# Shaping a minibinder for a GIY-YIG domain protein

The target is a GIY-YIG domain-containing protein from Candidatus Dojkabacteria, possibly one domain of it: MNFITPLRFIEVLNISSTKACVYYLHNNTVLPIIKIGVAHEGMLKDRLRKEIRTKGSSKATHFSFIETDSIRDAILIAEKEICIFNPIGNKAKQELVRVQQIEARV

The starting binder has 77 residues: FDVGKEVVKAFREYVERGVKLSEEDIKRTGKRLYRSLKRKYGDRFTDENKEELNDLLNDVFVFNGYQEPDKKIKFLN

Predicted structure:
């Protein structure tokens, strides 16, 4: 019961988190997870605004997130959860590379 | 003031009820919000704020499940 209830996308505009995060895209319910990604400290709102515009996110309507102590922790969690849940939005090798490229831009 | 918070206030009720807003619905509501903000803030509501509002209305469009168009939609004149 550690997952936050998925929020409708309009609530992205109210995000005030300043921590590194793992975020999740959903279609109304926690499962199935449509996509998993990470955001650097203070970047969750902007990251999600851009993510929702991405073509692969067109089926998602909700999001959730967890805060982490560091971007490195977020990356480790996201990598594990992508392997476990195999989200359709993270299916291809190219999608995993994009997550790593975001990380490299620190 | 925060234009993003004003957009959330203007649109949250529709989204919570599960209403999928058409482009015309977003334009109508967006123009109403624009007029309200101009009246409330006068000269403090700059051309940059207007462009920001238009960008946020494009966010609302995408949030309703539409594919992002090749060109940004002009909701405000």
């Amino acid at each position: 019961m550690n997952f936050i209830t998925p929020l409708r996308f309009i609530e992205v505009l109210n995000i005030s988190s300043t921590k590194a995060c793992v975020y999740y895209l959903h279609n109304n319910t926690v499962l199935p997870i449509i996509k998993i990604g990470v955001a650097h400290e203070g970047m969750l709102k902007d990251r999600l605004r851009k993510e929702i515009r991405t073509k692969g996110s067109s089926k998602a309507t909700h999001f959730s997130f967890i805060e982490t102590d560091s971007i490195r922790d977020a990356i480790l969690i996201a990598e594990k959860e992508i392997c476990i849940f195999n989200p359709i939005g993270n299916k291809a090798k190219q999608e995993l590379v994009r997550v790593q490229q975001i990380e490299a831009r620190v | 003031f925060d234009v993003g918070k004003e957009v959330v206030k203007a649109f949250r009720e529709y989204v919570e009820r599960g209403v999928k807003l058409s482009e015309e619905d977003i334009k109508r509501t967006g123009k109403r919000l624009y007029r309200s903000l101009k009246r409330k803030y006068g000269d403090r509501f700059t051309d940059e704020n207007k462009e920001e509002l238009n960008d946020l209305l494009n966010d609302v469009f995408v949030f309703n499940g539409y594919q992002e168009p090749d060109k940004k939609i002009k909701f405000l004149n």

The target site comprises Phe9, Ile10, Glu11, Leu13, Asn14, Lys45, Arg49, Ile52 and Arg53 in helices, and Arg8 and Lys55 in loops. The binder faces it with helices 1 and 3 and a loop.

Every structure and outcome here comes from computation, with no binding measured. All replacements are in the binder, and each variant is built from and compared with the reference, the best design so far.

## Variant 1

Problem: Binder Glu16, in helix 1, lies near the like charge of target Glu11. What does E16D do?

Solution: The modelled interaction gets stronger, and this variant becomes the reference. Asp16 has no steady target contact. Its shorter side chain may ease a repulsion present in the starting pose.

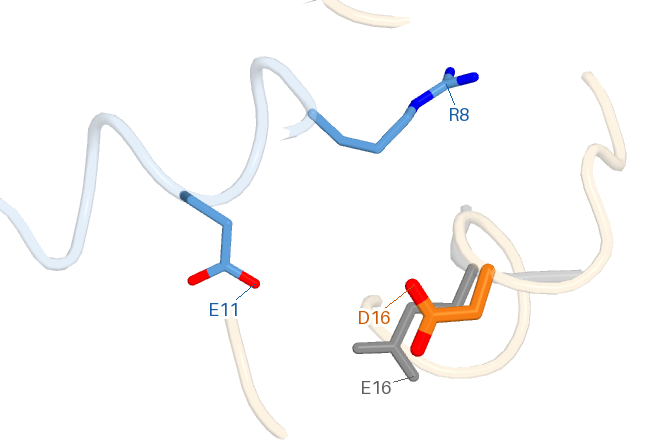
E16D with target Arg8 and Glu11; close-ups show the old side chain in gray, the new in orange and target residues in blue. Dashes in these pictures mark polar contacts in a single prediction; a bond that most other predictions lack is treated as absent in the text.

## Variant 2

Problem: Binder Asn58, in helix 3, only grazes target Arg53. How does N58Y fare?

Solution: The replacement is computed to be unfavorable and is dropped. No reliable pose emerges, so the contacts cannot explain why. A bulky ring may be hard to accommodate at this edge.

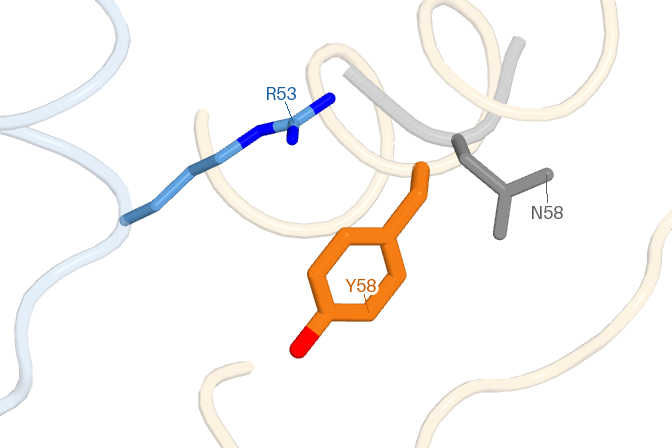
N58Y with target Arg53.

## Variant 3

Problem: Binder Gly4, in helix 1, brushes target Leu13, and binder Asn58 brushes target Arg53. What follows from G4L with N58D?

Solution: The modelled interaction gets much weaker, and the reference stands. The binder's placement becomes uncertain. Leucine might crowd a spot where glycine needs little room, but either replacement could be responsible.

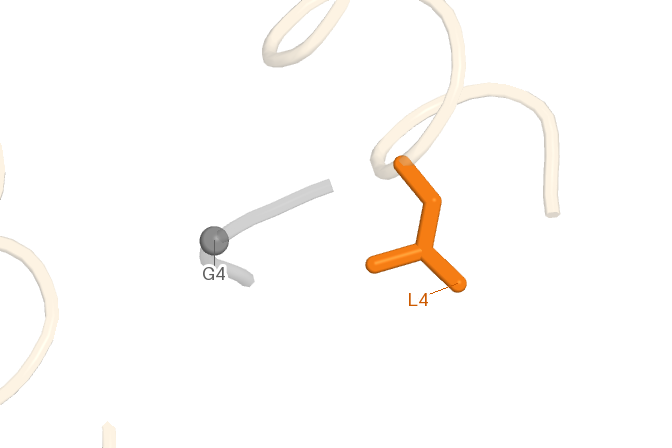
G4L, with the variant laid onto the reference pose and no target residue close enough to draw.

## Variant 4

Problem: Binder Phe63, in helix 3, rests against target Phe9, Ile10, Leu13 and Ile52. Gln67, in a binder loop, has no steady partner. What happens with F63L and Q67W?

Solution: The pair is computed to be highly unfavorable and is discarded. There is no trustworthy pose to inspect. Leucine may fit the hydrophobic patch poorly, or tryptophan may disturb the loop; their effects cannot be separated.

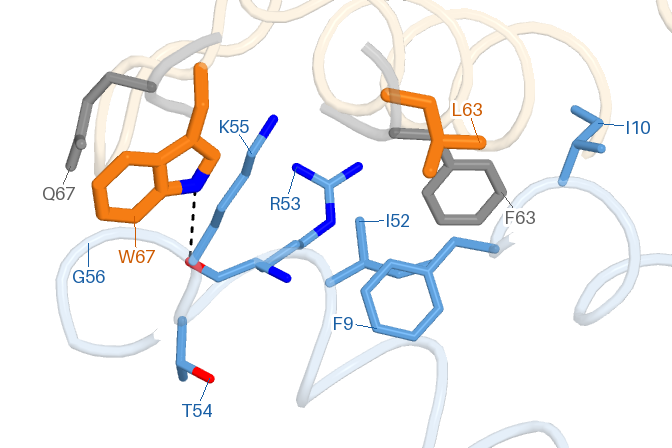
F63L and Q67W with target residues including Phe9, Ile10, Ile52 and Arg53.

## Variant 5

Problem: Binder Val15, in helix 1, lies against target Arg8 and Ile10, while binder Leu56, in helix 3, touches target Leu13. What do V15D and L56M do together?

Solution: The modelled interaction gets much stronger, giving a new reference. Asp15 keeps valine's contacts and adds a salt bridge to target Arg8, and Met56 stays against target Leu13. Elsewhere, binder Phe11 now meets target Ile10, and binder Asp59 meets target Leu13. Charge pairing and closer packing probably contribute, though neither replacement is tested alone.

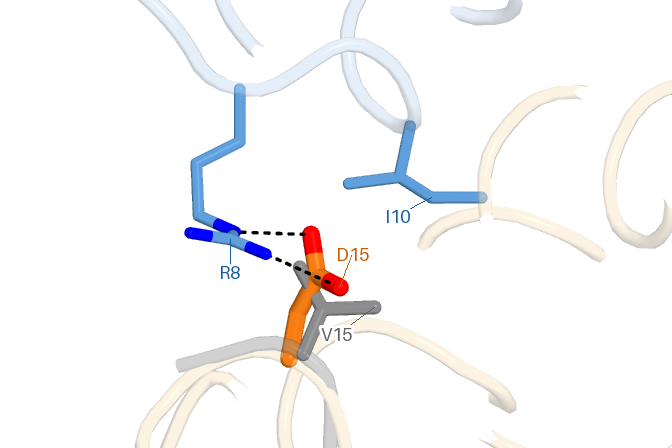
V15D with target Arg8 and Ile10.

## Variant 6

Problem: Binder Asp16 makes no lasting contact with the target. What is the effect of D16E, which restores the original residue?

Solution: The modelled interaction is essentially unchanged, so the reference keeps Asp16. Glu16 now has no steady contact either, even with target Glu11. The earlier advantage of aspartate seems to depend on the surrounding design.

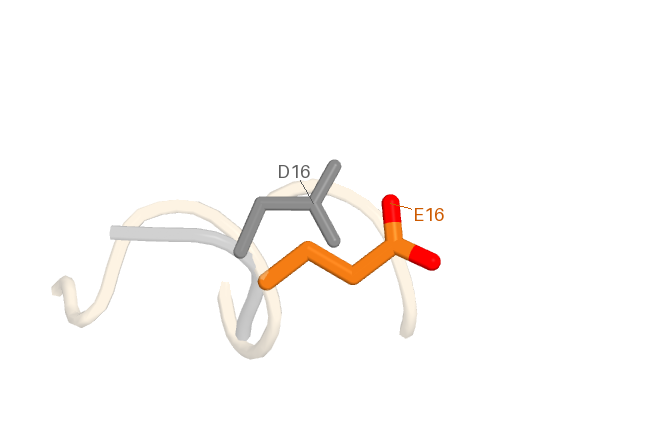
D16E, with no target residue close enough to draw.

## Variant 7

Problem: Binder Asp16 and the loop residue Pro69 lack steady partners, while binder Phe63 covers target Phe9, Ile10, Leu13 and Ile52. How does the combination D16K, F63I and P69K fare?

Solution: It is computed to be favorable, and all three replacements enter the reference. Ile63 holds target Phe9, Ile10 and Ile52 but gives up Leu13. Binder Lys16 grazes target Arg8, Lys69 finds no steady partner, and Lys5 gains a contact with target Asn14. An aromatic ring at 63 appears dispensable, but the gain cannot be assigned to one replacement.

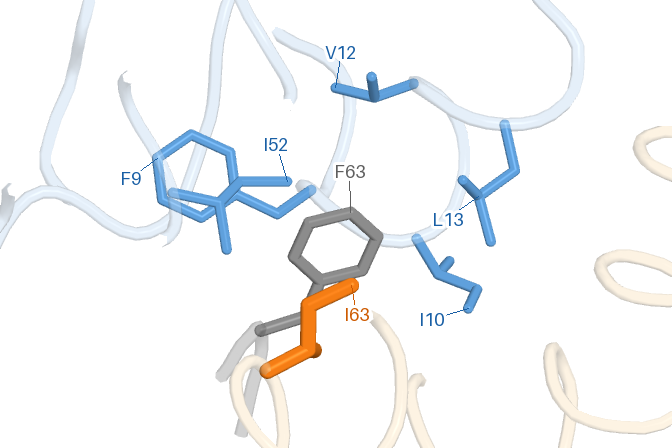
F63I with target Phe9, Ile10, Val12, Leu13 and Ile52.

## Variant 8

Problem: In helix 1, binder Phe11 leans on target Ile10, and binder Arg12 forms a salt bridge with target Glu11. What results from F11M and R12K?

Solution: A much weaker modelled interaction results, and neither is kept. Met11 and Lys12 retain those same contacts. Binder Asp55 gains a backbone hydrogen bond with target Arg53, while binder Asp15 loses one with target Arg8. These shifts hardly explain so large a decline; the flat ring or arginine's broad charged group may fit better than its substitute.

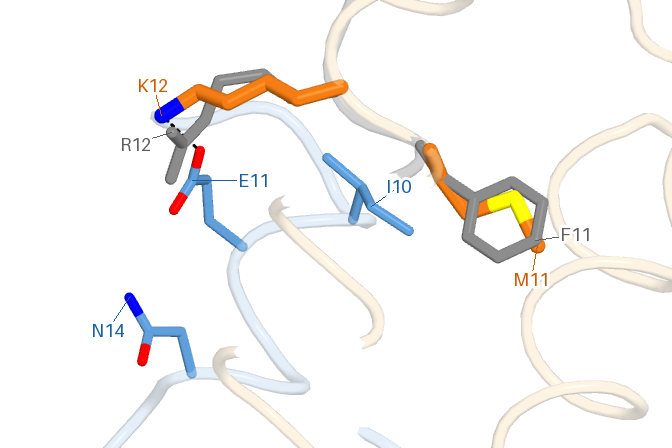
R12K and F11M with target Ile10, Glu11 and Asn14.

## Variant 9

Problem: Binder Phe11 touches target Ile10. Binder Asp59, in helix 3, touches target Leu13 and pairs with target Arg49 and Arg53. Binder Ile63 meets target Phe9, Ile10 and Ile52. What do F11W, D59G and I63A do?

Solution: Together they are computed to be highly unfavorable, and the reference is retained. No dependable pose is found. Glycine removes the charge and tends to loosen helices, alanine offers little hydrophobic surface, and tryptophan needs more space. Any of these could contribute.

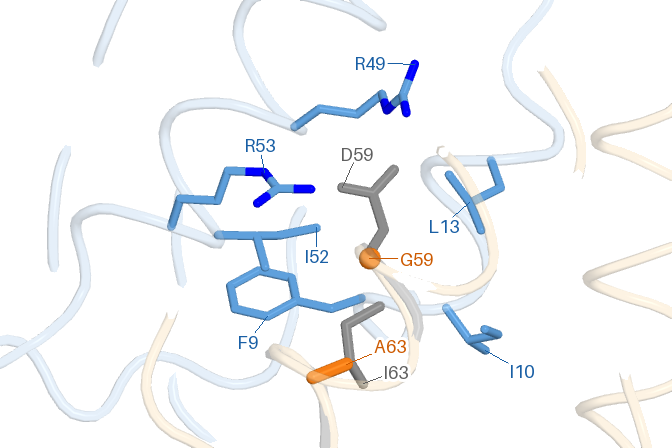
I63A and D59G, with the variant laid onto the reference pose, near target Phe9, Ile10, Leu13, Arg49, Ile52 and Arg53.

## Variant 10

Problem: Binder Val8, in helix 1, nestles against target Ile10, Glu11, Leu13 and Asn14. Binder Val60, in helix 3, just reaches target Ile10 and Leu13. What comes of V8E with V60I?

Solution: The modelled interaction gets weaker, so both valines stay. Glu8 touches target Ile10 and hydrogen-bonds to target Asn14, but leaves Leu13 and sits near the like charge of target Glu11. Ile60 presses against target Ile10.

The salt bridge from binder Arg12 to target Glu11 disappears, as does the packing of binder Asp15 on target Arg8 and binder Ile63 on target Ile10. Repulsion, crowding or both may displace these neighbors.

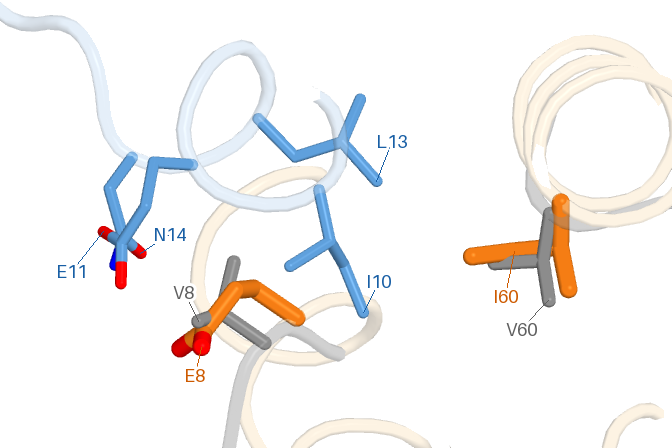
V8E and V60I with target Ile10, Glu11, Leu13 and Asn14.

## Variant 11

Problem: Lys74, in a binder loop, has no steady target contact. What does K74F do?

Solution: This replacement is computed to be unfavorable and is set aside. Phe74 finds no steady partner either, while binder Lys5 loses its contact with target Asn14. Any effect is probably indirect, and the contacts do not show how it arises.

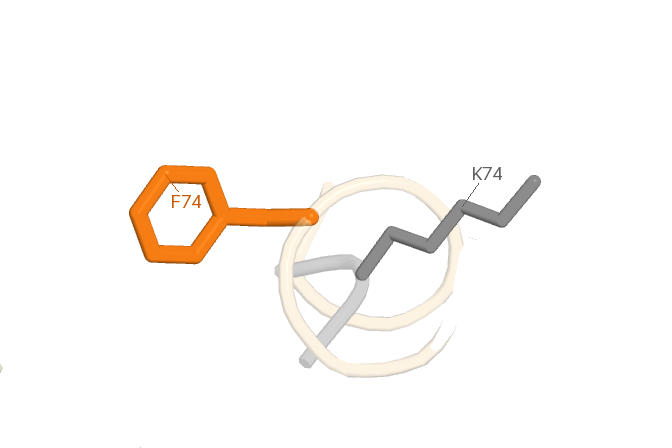
K74F, with the old binder laid onto the new pose and no target residue close enough to draw.

## Variant 12

Problem: Binder Val60 makes glancing contact with target Ile10 and Leu13. How does V60K compare?

Solution: The modelled interaction becomes far weaker, and valine remains. The complex has no reliable pose. A long, charged side chain probably suits these hydrophobic surroundings poorly, since burying an unpaired charge is costly.

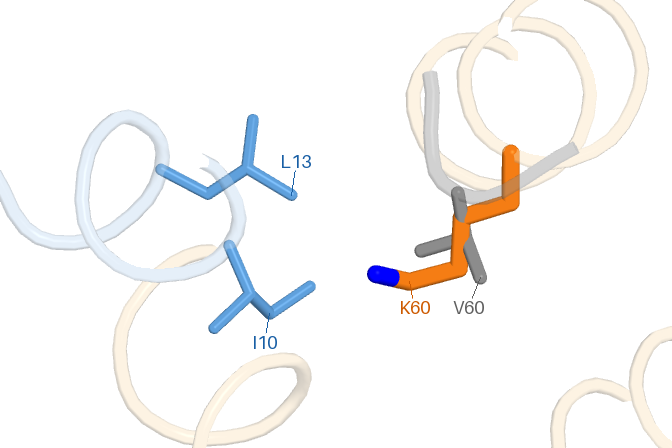
V60K, with the variant laid onto the reference pose, near target Ile10 and Leu13.

## Variant 13

Problem: Binder Met56 and Asp59 both touch target Leu13, and Asp59 also forms salt bridges with target Arg49 and Arg53. What follows from M56W with D59E?

Solution: The combination is computed to be highly unfavorable and is not adopted. The binder can no longer be placed with confidence. Both side chains grow, so tryptophan may crowd target Leu13, or glutamate may carry its charge beyond the best position for the arginines.

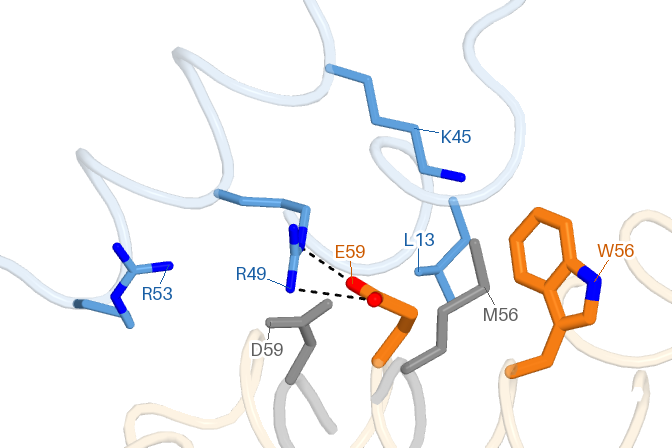
D59E and M56W with target Leu13, Lys45, Arg49 and Arg53.

## Variant 14

Problem: Phe1, at the binder's amino terminus, has no steady target contact. What is the effect of F1M?

Solution: The modelled interaction gets stronger, and Met1 joins the reference. It has no steady target contact either, so the interface offers no explanation.

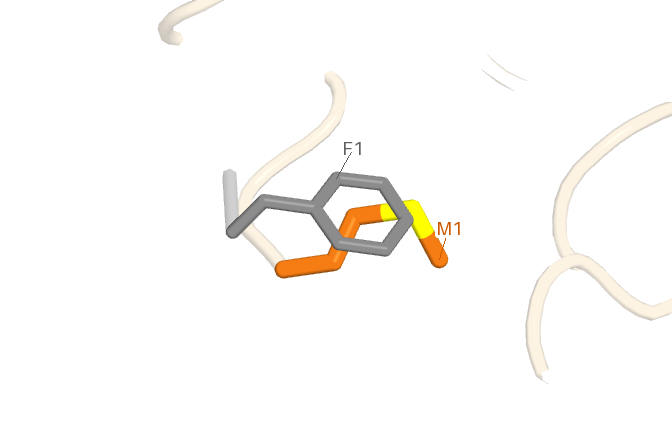
F1M, with no target residue close enough to draw.

## Variant 15

Problem: Binder Lys16 lightly brushes target Arg8. What happens with K16R?

Solution: The modelled interaction stays about the same, and lysine is retained. Arg16 has no steady partner, and binder Asp15 loses its backbone hydrogen bond with target Arg8. This suggests that position 16 is peripheral and that this bond alone matters little.

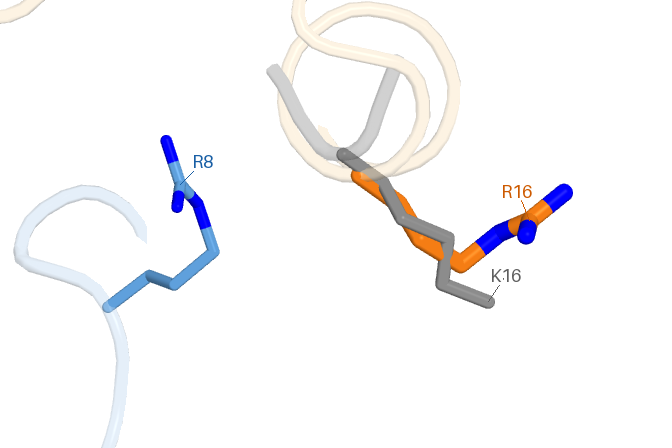
K16R with target Arg8.

## Variant 16

Problem: Glu68, in a binder loop, lies against target Arg53 and forms a salt bridge with it. What does E68R do?

Solution: The replacement is computed to be roughly neutral, so Glu68 stays. Arg68 still lies against target Arg53, without the salt bridge. Charge pairing here may be worth little, as is common where water screens the charges.

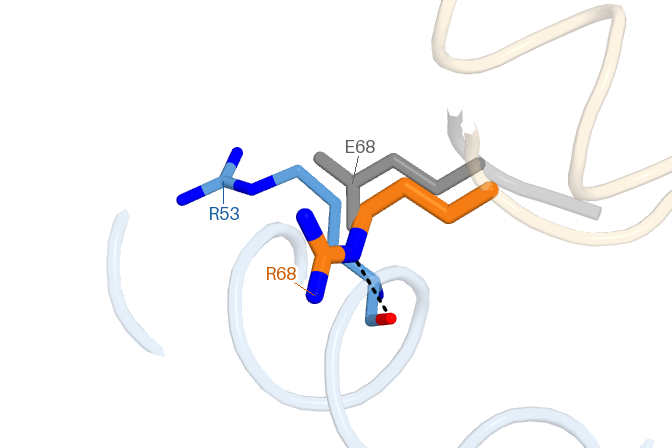
E68R with target Arg53.

## What this target wants from a binder

The best design overall is variant 14: MDVGKEVVKAFREYDKRGVKLSEEDIKRTGKRLYRSLKRKYGDRFTDENKEELNDMLNDVFVINGYQEKDKKIKFLN

It differs from the start by F1M, V15D, E16K, L56M, F63I and P69K. Its modelled interaction is much stronger, and its interface is predicted with confidence.

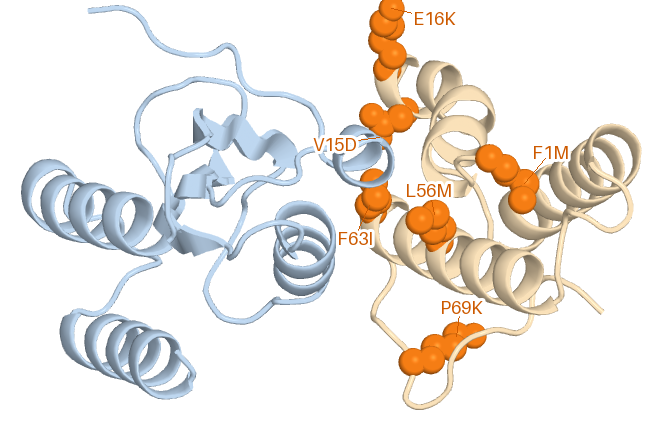
The final complex, with the target pale blue, the binder pale orange and side chains that differ from the start as orange spheres.

The predictions favor a closely fitted hydrophobic center. Binder Val7, Val8 and Met56 cover target Leu13, binder Phe11 meets target Ile10, and binder Ile63 spans target Phe9, Ile10 and Ile52. Binder Val62 adds packing against target Ile52 and Arg53.

Around this center they favor complementary charges: binder Asp15 for target Arg8, binder Arg12 for target Glu11, and binder Asp59 for target Arg49 and Arg53. Binder positions 16 and 68 appear more tolerant.

The predictions argue against lysine at binder position 60, tyrosine at 58 and phenylalanine at 74. With less certainty, because these replacements come in groups, they also discourage an acid at 8, tryptophan at 11 or 56, and very small side chains at 59 and 63. Even conservative replacements at the interface deserve caution, since keeping the same contacts does not ensure the same predicted strength.